Mutating an antibody Fv against a bacterial SinR family protein

The target, a bacterial SinR family protein: MLLLITYDLKKPGQDYSKLYEAIKSEGWWWHHLDSTWIVKTNNGPEHWYNKLSQHLDANDYIFICELKDNYYGFLPNKAWEWLKDAFNR

The starting Fv, with heavy (H:) and light (L:) chains each numbered sequentially: VH: QVQLVQSGAEVKKPGSSVKVSCKASGGSSNFSRYIFSWVRQAPGQGLEWMGGIIPIRGTINYAQKFQGRVTITADESTSTAYMELSSLRSEDTAVYYCARRGLGLWGIVWGQGTTVTVSS VL: DIQMTQSPSSVSTSVGDRVTITCRASQDISTVLAWYQQKPGKAPKLLIYDASSLQSGVPSRFSGSGSGTDFTLTISTLQPEDFATYYCQQNWSNVRTFGGGTKVDIK

All structures, and the effects of all mutations, were predicted by computation rather than measured.

1. The first mutant combined H:p.Arg101Ser and L:p.Asn91Leu. The original residues, in CDR-H3 and CDR-L3, only grazed target Ser53 and Asn50, respectively. For this mutant, predicted affinity declined, and the starting design stayed. No reliable binding arrangement emerged, so contacts could not explain the loss.

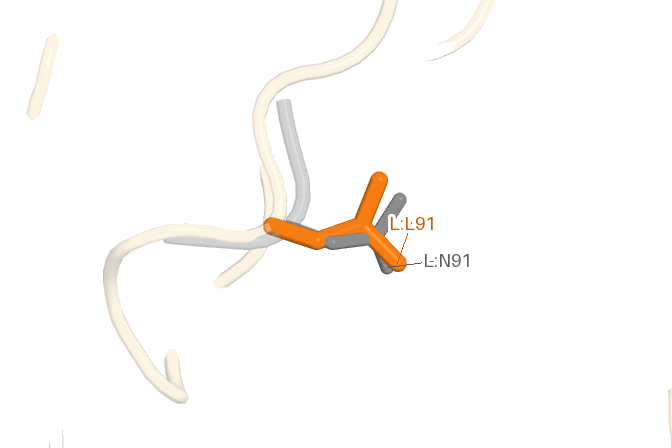
L:p.Asn91Leu, with the old side chain gray and the new one orange; target residues, blue in close-ups, were too distant to draw here. Here and below, any dashes link polar atoms that lie close in one sampled model; only those that persist from model to model count as bonds in the text.

2. Next came H:p.Arg57Gln, H:p.Leu103His, H:p.Leu105Lys and L:p.Ser30Gln. In CDR-H3, H:Leu103 lay against target Ser53 and Leu56, its backbone hydrogen-bonded to Ser53. L:Ser30 in CDR-L1 bonded to target Lys51, while H:Arg57 and H:Leu105 had no lasting contacts. Placed in the starting design, the set shifted predicted binding favorably and was kept. H:His103 hydrogen-bonded to target Tyr49 and the backbone of Asp57 and Asp60, and H:Lys105 paired backbones with target Leu56. The longer L:Gln30 reached target Glu26 as well as Lys51. Supplying polar partners to this polar surface probably helped, though no single mutation could be credited.

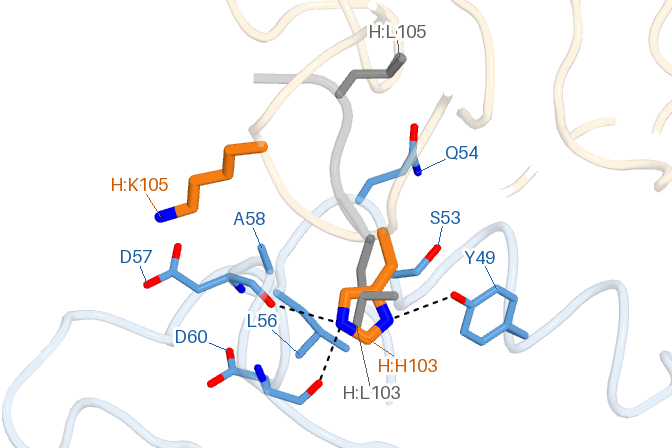
H:p.Leu103His and H:p.Leu105Lys beside target Tyr49, Leu56, Asp57 and Asp60.

3. H:p.Asn30Asp in CDR-H1 and H:p.Ile108Pro in CDR-H3 changed residues with no persistent hold on the target. The prediction was an improvement on the best design so far, and both were carried forward. Neither new residue engaged the target, so contacts did not explain the gain. Proline may have steadied the base of the loop.

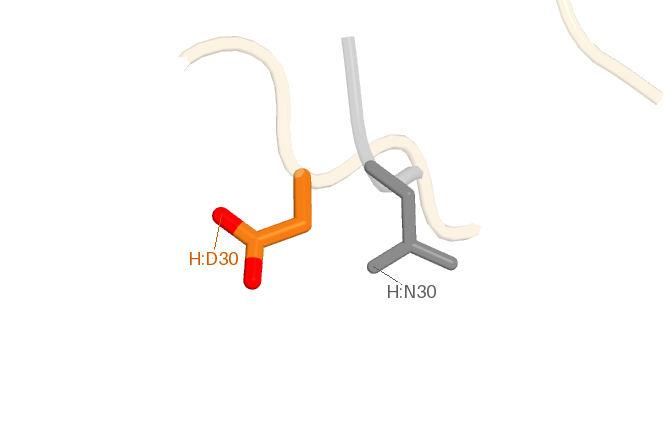
H:p.Asn30Asp, with no target residue near enough to draw.

4. L:p.Asn91Val and L:p.Trp92Glu altered CDR-L3. Both old residues hydrogen-bonded through their backbones to target Asn50, and the tryptophan rested against target Asn43, His47 and Lys51. In the prediction, the pair greatly underperformed the best design so far and was dropped. L:Glu92 bonded to target His47 but no longer covered Asn43 or Lys51, and L:Val91 lost its backbone bond. A small, charged side chain was probably a poor substitute for the broad indole ring.

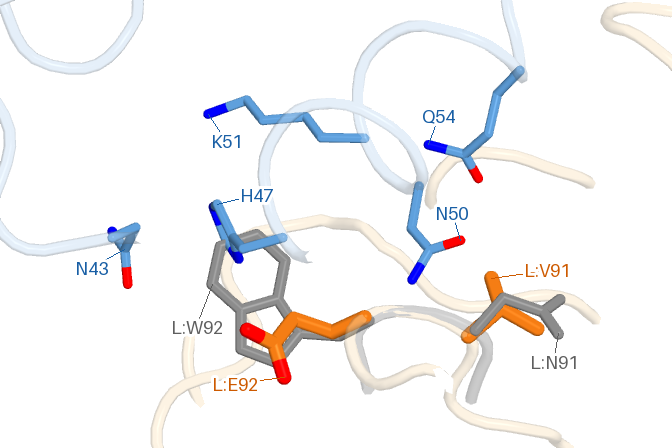
L:p.Trp92Glu and L:p.Asn91Val beside target Asn43, His47, Asn50 and Lys51.

5. H:p.Trp106Gly removed a CDR-H3 ring that touched target Ala58, while L:p.Arg96Tyr replaced a CDR-L3 hydrogen-bond partner of target Asn50. Introduced into the best design so far, they produced a gain in predicted binding, and both were retained. L:Tyr96 preserved the bond and also pressed against target Asn50, whereas H:Gly106 made no lasting contact. The tyrosine may have fitted more snugly than arginine, or losing the tryptophan may have relieved crowding.

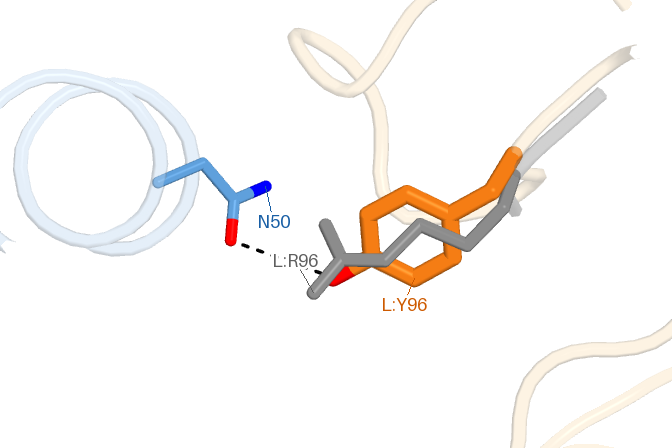
L:p.Arg96Tyr beside target Asn50.

6. This mutant paired H:p.Lys105Arg with L:p.Tyr96Trp. The lysine touched target His55 and paired backbones with Leu56, and the tyrosine held target Asn50. Predicted affinity declined sharply, and neither mutation was kept. The antibody could not be placed reliably, leaving the cause uncertain. Both swaps looked conservative, but each added bulk, and tryptophan lacked the tyrosine's hydroxyl.

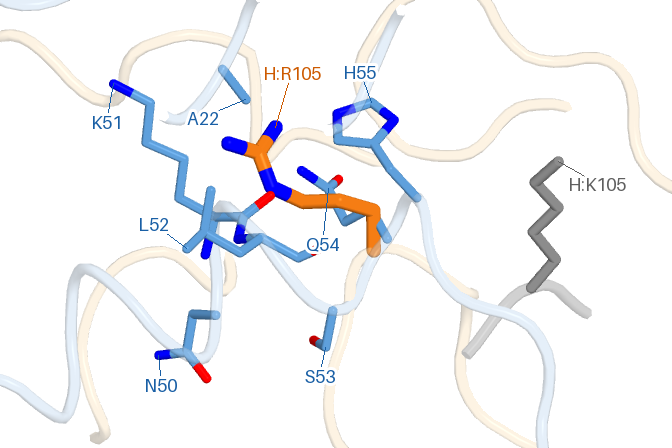
H:p.Lys105Arg overlaid on the earlier design's pose, near target Ser53, Gln54 and His55.

7. H:p.Arg33Trp and L:p.Asp50Phe put aromatic rings into CDR-H1 and CDR-L2. H:Arg33 only brushed target Tyr61, while L:Asp50 nestled against target Gln54 and His55 and hydrogen-bonded to both. The pair shifted modelled binding very unfavorably and was discarded. There was no trustworthy complex to inspect, but phenylalanine could not have supplied the aspartate's side-chain hydrogen bonds, a plausible cost.

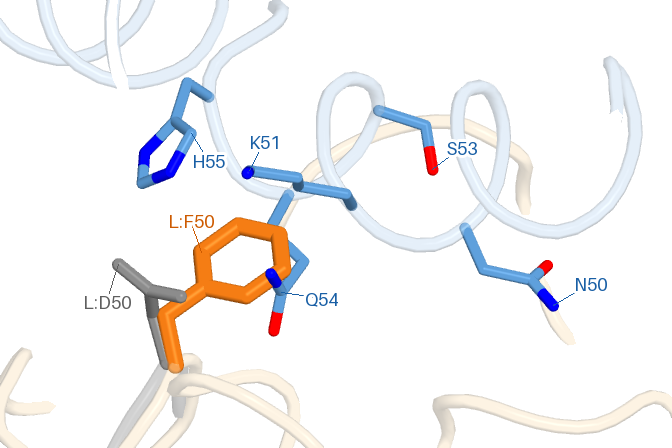
L:p.Asp50Phe overlaid on the earlier design's pose, near target Lys51, Gln54 and His55.

8. L:p.Trp92Asn and L:p.Ser93Asn replaced the ring spanning target Asn43, His47 and Lys51, and a serine that skimmed target His47 and Asn50. The predicted result was a large regression from the best design so far, which stayed in place. L:Asn92 hydrogen-bonded to target His47, and the backbone of L:Asn93 to target Asn50. However, the ring's packing vanished, and L:Gln30 let go of target Lys51. New hydrogen bonds apparently could not repay the lost surface.

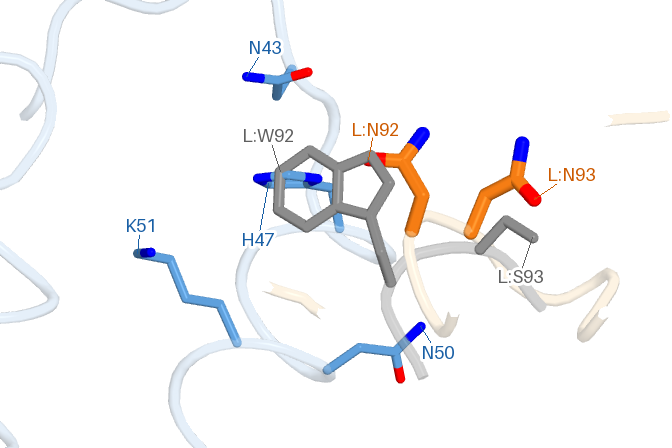
L:p.Trp92Asn and L:p.Ser93Asn beside target Asn43, His47, Asn50 and Lys51.

9. H:p.Gly102Ser, H:p.His103Ile, L:p.Asn91Leu and L:p.Trp92Phe came together. The glycine had no regular partner, and the histidine bonded to target Tyr49 and the Asp60 backbone. The light-chain pair held target Asn50 through their backbones, with the indole over Asn43, His47 and Lys51. The set was predicted to fall far short of the best design so far and was rejected. H:Ile103 touched only target Ala58, and L:Phe92 only target His47. L:Leu91 kept its backbone bond, and H:Ser102 stayed unengaged. Losing histidine's polar atoms and shrinking the aromatic ring probably both mattered.

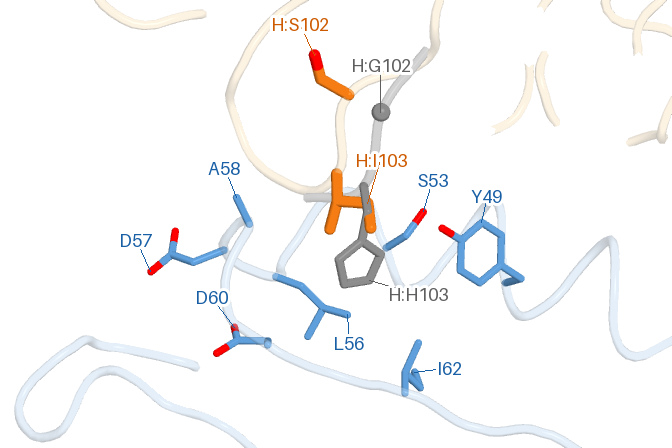
H:p.His103Ile and H:p.Gly102Ser, with target Tyr49, Ala58 and Asp60.

10. The next mutant carried H:p.His103Gln, H:p.Gly104Asp, L:p.Tyr49Lys and L:p.Asn94Arg. H:His103 bonded to target Tyr49 and Asp60, and H:Gly104 skirted target Ser53 and Leu56 to Ala58. Framework residue L:Tyr49 leaned on target Gln54, while L:Asn94 in CDR-L3 bonded to target Glu46 and Asn50. Together, the mutations produced a large loss in predicted binding and were left behind. Yet H:Gln103 preserved the histidine's hydrogen bonds, L:Lys49 bonded to the target Gln54 backbone, and L:Arg94 formed a salt bridge with target Glu46. The cost may have come from L:Arg94 giving up target Asn50, or from the partnerless H:Asp104 distorting CDR-H3, where H:Lys105 lost its backbone bond.

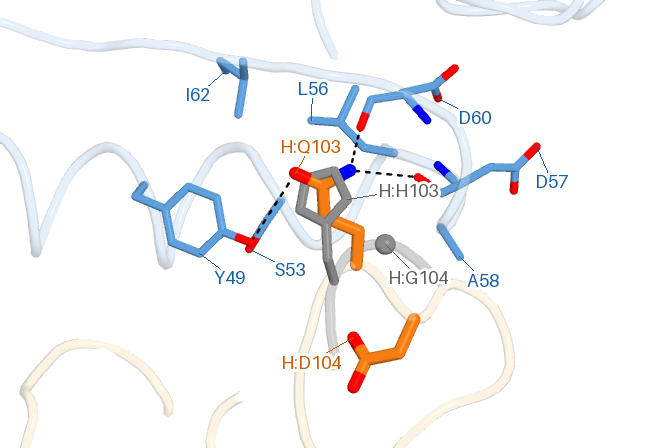
H:p.His103Gln and H:p.Gly104Asp, with target Tyr49, Leu56, Asp57 and Asp60.

11. H:p.Ser29Asp accompanied three reversions, H:p.His103Leu, H:p.Pro108Ile and L:p.Gln30Ser. H:Ser29 and H:Pro108 had no stable contacts, the histidine bonded to target Tyr49 and Asp60, and the glutamine to target Glu26 and Lys51. For this mutant, computed affinity fell steeply, so none was adopted. H:Leu103 still fitted against target Tyr49, Ser53, Leu56 and Asp60 but formed no hydrogen bonds, and L:Ser30 reached only target Lys51. Lost polar contacts were a likely cause, although removing the proline may have contributed.

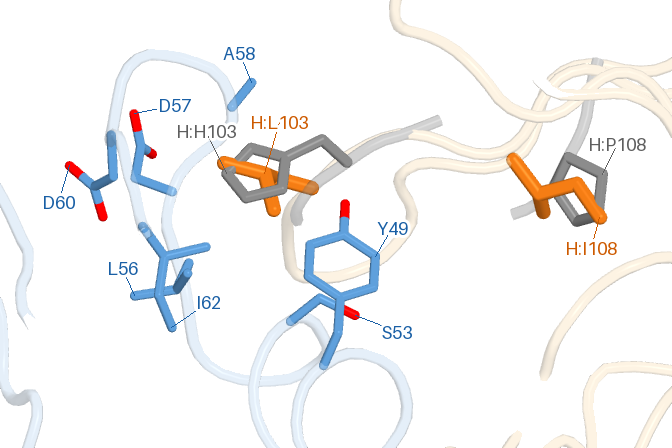
H:p.His103Leu and H:p.Pro108Ile, with target Tyr49, Ser53, Leu56 and Asp60.

12. H:p.Gly104Gln and H:p.Lys105Pro changed neighbors in CDR-H3. The glycine lightly touched target Ser53 and Leu56 to Ala58, and the lysine met target His55 and the Leu56 backbone. Placed in the best design so far, they shifted predicted binding unfavorably and were not kept. Both new residues made only glancing contact. Proline has no backbone NH to donate and restricts loop shape, either of which could have broken the pairing with target Leu56.

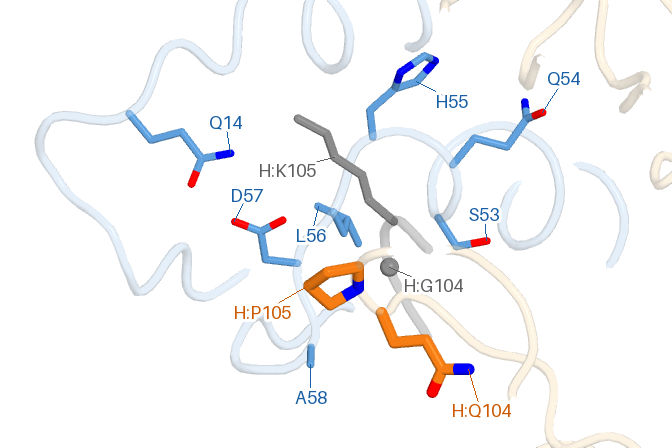
H:p.Gly104Gln and H:p.Lys105Pro near target His55, Leu56 and Ala58.

13. This mutant combined H:p.His103Arg, H:p.Gly104Ala, L:p.Tyr49Phe and L:p.Tyr96Trp. The histidine engaged target Tyr49, Ala58 and Asp60, the glycine grazed the target loop around Asp57, and the tyrosines met target Gln54 and Asn50, respectively. The set underperformed the best design so far by a wide predicted margin and was dropped. With no dependable structure, the cause remained open. L:Trp96 had also appeared in mutant 6, making it a suspect, though never one tested alone.

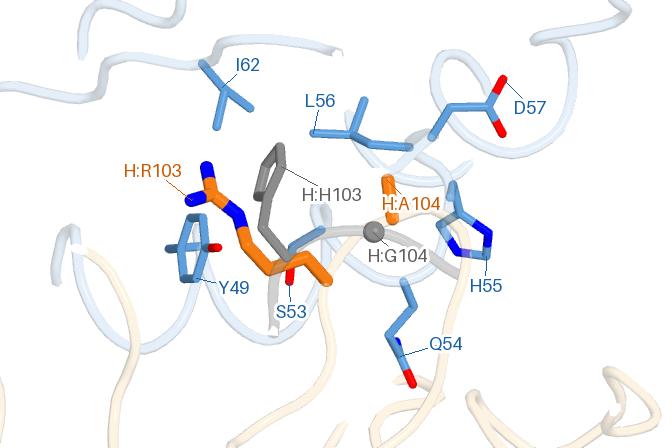
H:p.His103Arg and H:p.Gly104Ala overlaid on the earlier design's pose, near target Tyr49, Ser53 and Leu56.

14. L:p.Asn91Arg and L:p.Tyr96Phe each replaced a hydrogen-bond partner of target Asn50. Introduced into the best design so far, they produced a heavy loss in expected binding and were set aside. Both new residues scarcely reached target Asn50, and their bonds to it were gone. That suggested a role for the tyrosine's hydroxyl, though the bulky arginine could also have disturbed CDR-L3.

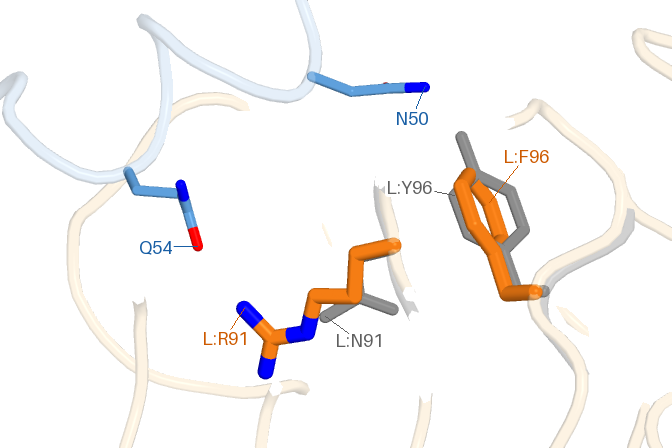
L:p.Asn91Arg and L:p.Tyr96Phe near target Asn50 and Gln54.

15. H:p.Gly104Asp came with L:p.Val32Pro. The glycine brushed target Ser53 and Leu56 to Ala58, and the CDR-L1 valine sat against target Lys51. The prediction was a major step back from the best design so far, and neither mutation was retained. L:Pro32 still touched target Lys51, while H:Asp104 pressed on target Asp57 and Ala58. Every mutant replacing H:Gly104 had fared worse, hinting that the loop needed its small size or flexibility. Here, repulsion between the aspartates or strain from proline may have added to the cost.

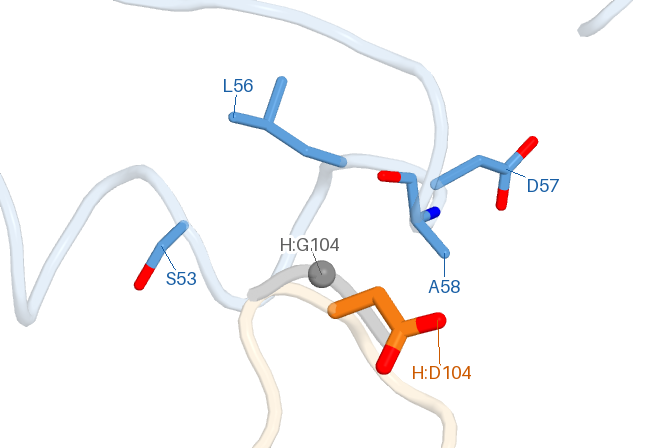
H:p.Gly104Asp beside target Ser53, Leu56, Asp57 and Ala58.

The best design overall was mutant 5: VH: QVQLVQSGAEVKKPGSSVKVSCKASGGSSDFSRYIFSWVRQAPGQGLEWMGGIIPIQGTINYAQKFQGRVTITADESTSTAYMELSSLRSEDTAVYYCARRGHGKGGPVWGQGTTVTVSS VL: DIQMTQSPSSVSTSVGDRVTITCRASQDIQTVLAWYQQKPGKAPKLLIYDASSLQSGVPSRFSGSGSGTDFTLTISTLQPEDFATYYCQQNWSNVYTFGGGTKVDIK

It carried H:p.Asn30Asp, H:p.Arg57Gln, H:p.Leu103His, H:p.Leu105Lys, H:p.Trp106Gly, H:p.Ile108Pro, L:p.Ser30Gln and L:p.Arg96Tyr. Its predicted binding was far better than the starting design's, with moderate confidence in the modelled interface.

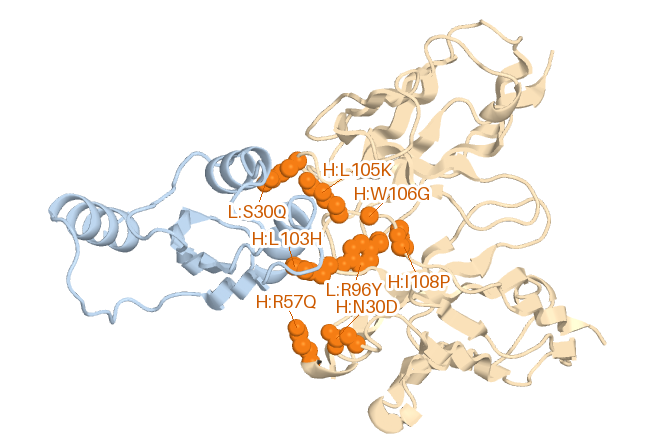
The final complex, with the target pale blue, the binder pale orange and side chains that differ from the start as orange spheres.

The predictions favored a binder that combined close packing with hydrogen bonds. Around target Asn50, that meant a broad aromatic ring at L:92, a hydroxyl-bearing ring at L:96 and asparagines at L:91 and L:94. Nearby, they favored a long polar side chain at L:30 for target Glu26 and Lys51, and aspartate at L:50 for target Gln54 and His55. In CDR-H3, they preferred histidine at H:103 for target Tyr49 and Asp60, glycine at H:104, and an H:105 backbone free to pair with target Leu56. Because mutations always came in groups, these preferences remained inferences. On the same evidence, the changes to avoid were shrinking L:Trp92, enlarging H:Gly104, putting proline at H:105, replacing L:Tyr96 with phenylalanine or tryptophan, and trading the polar groups at H:103 or L:50 for purely hydrophobic ones.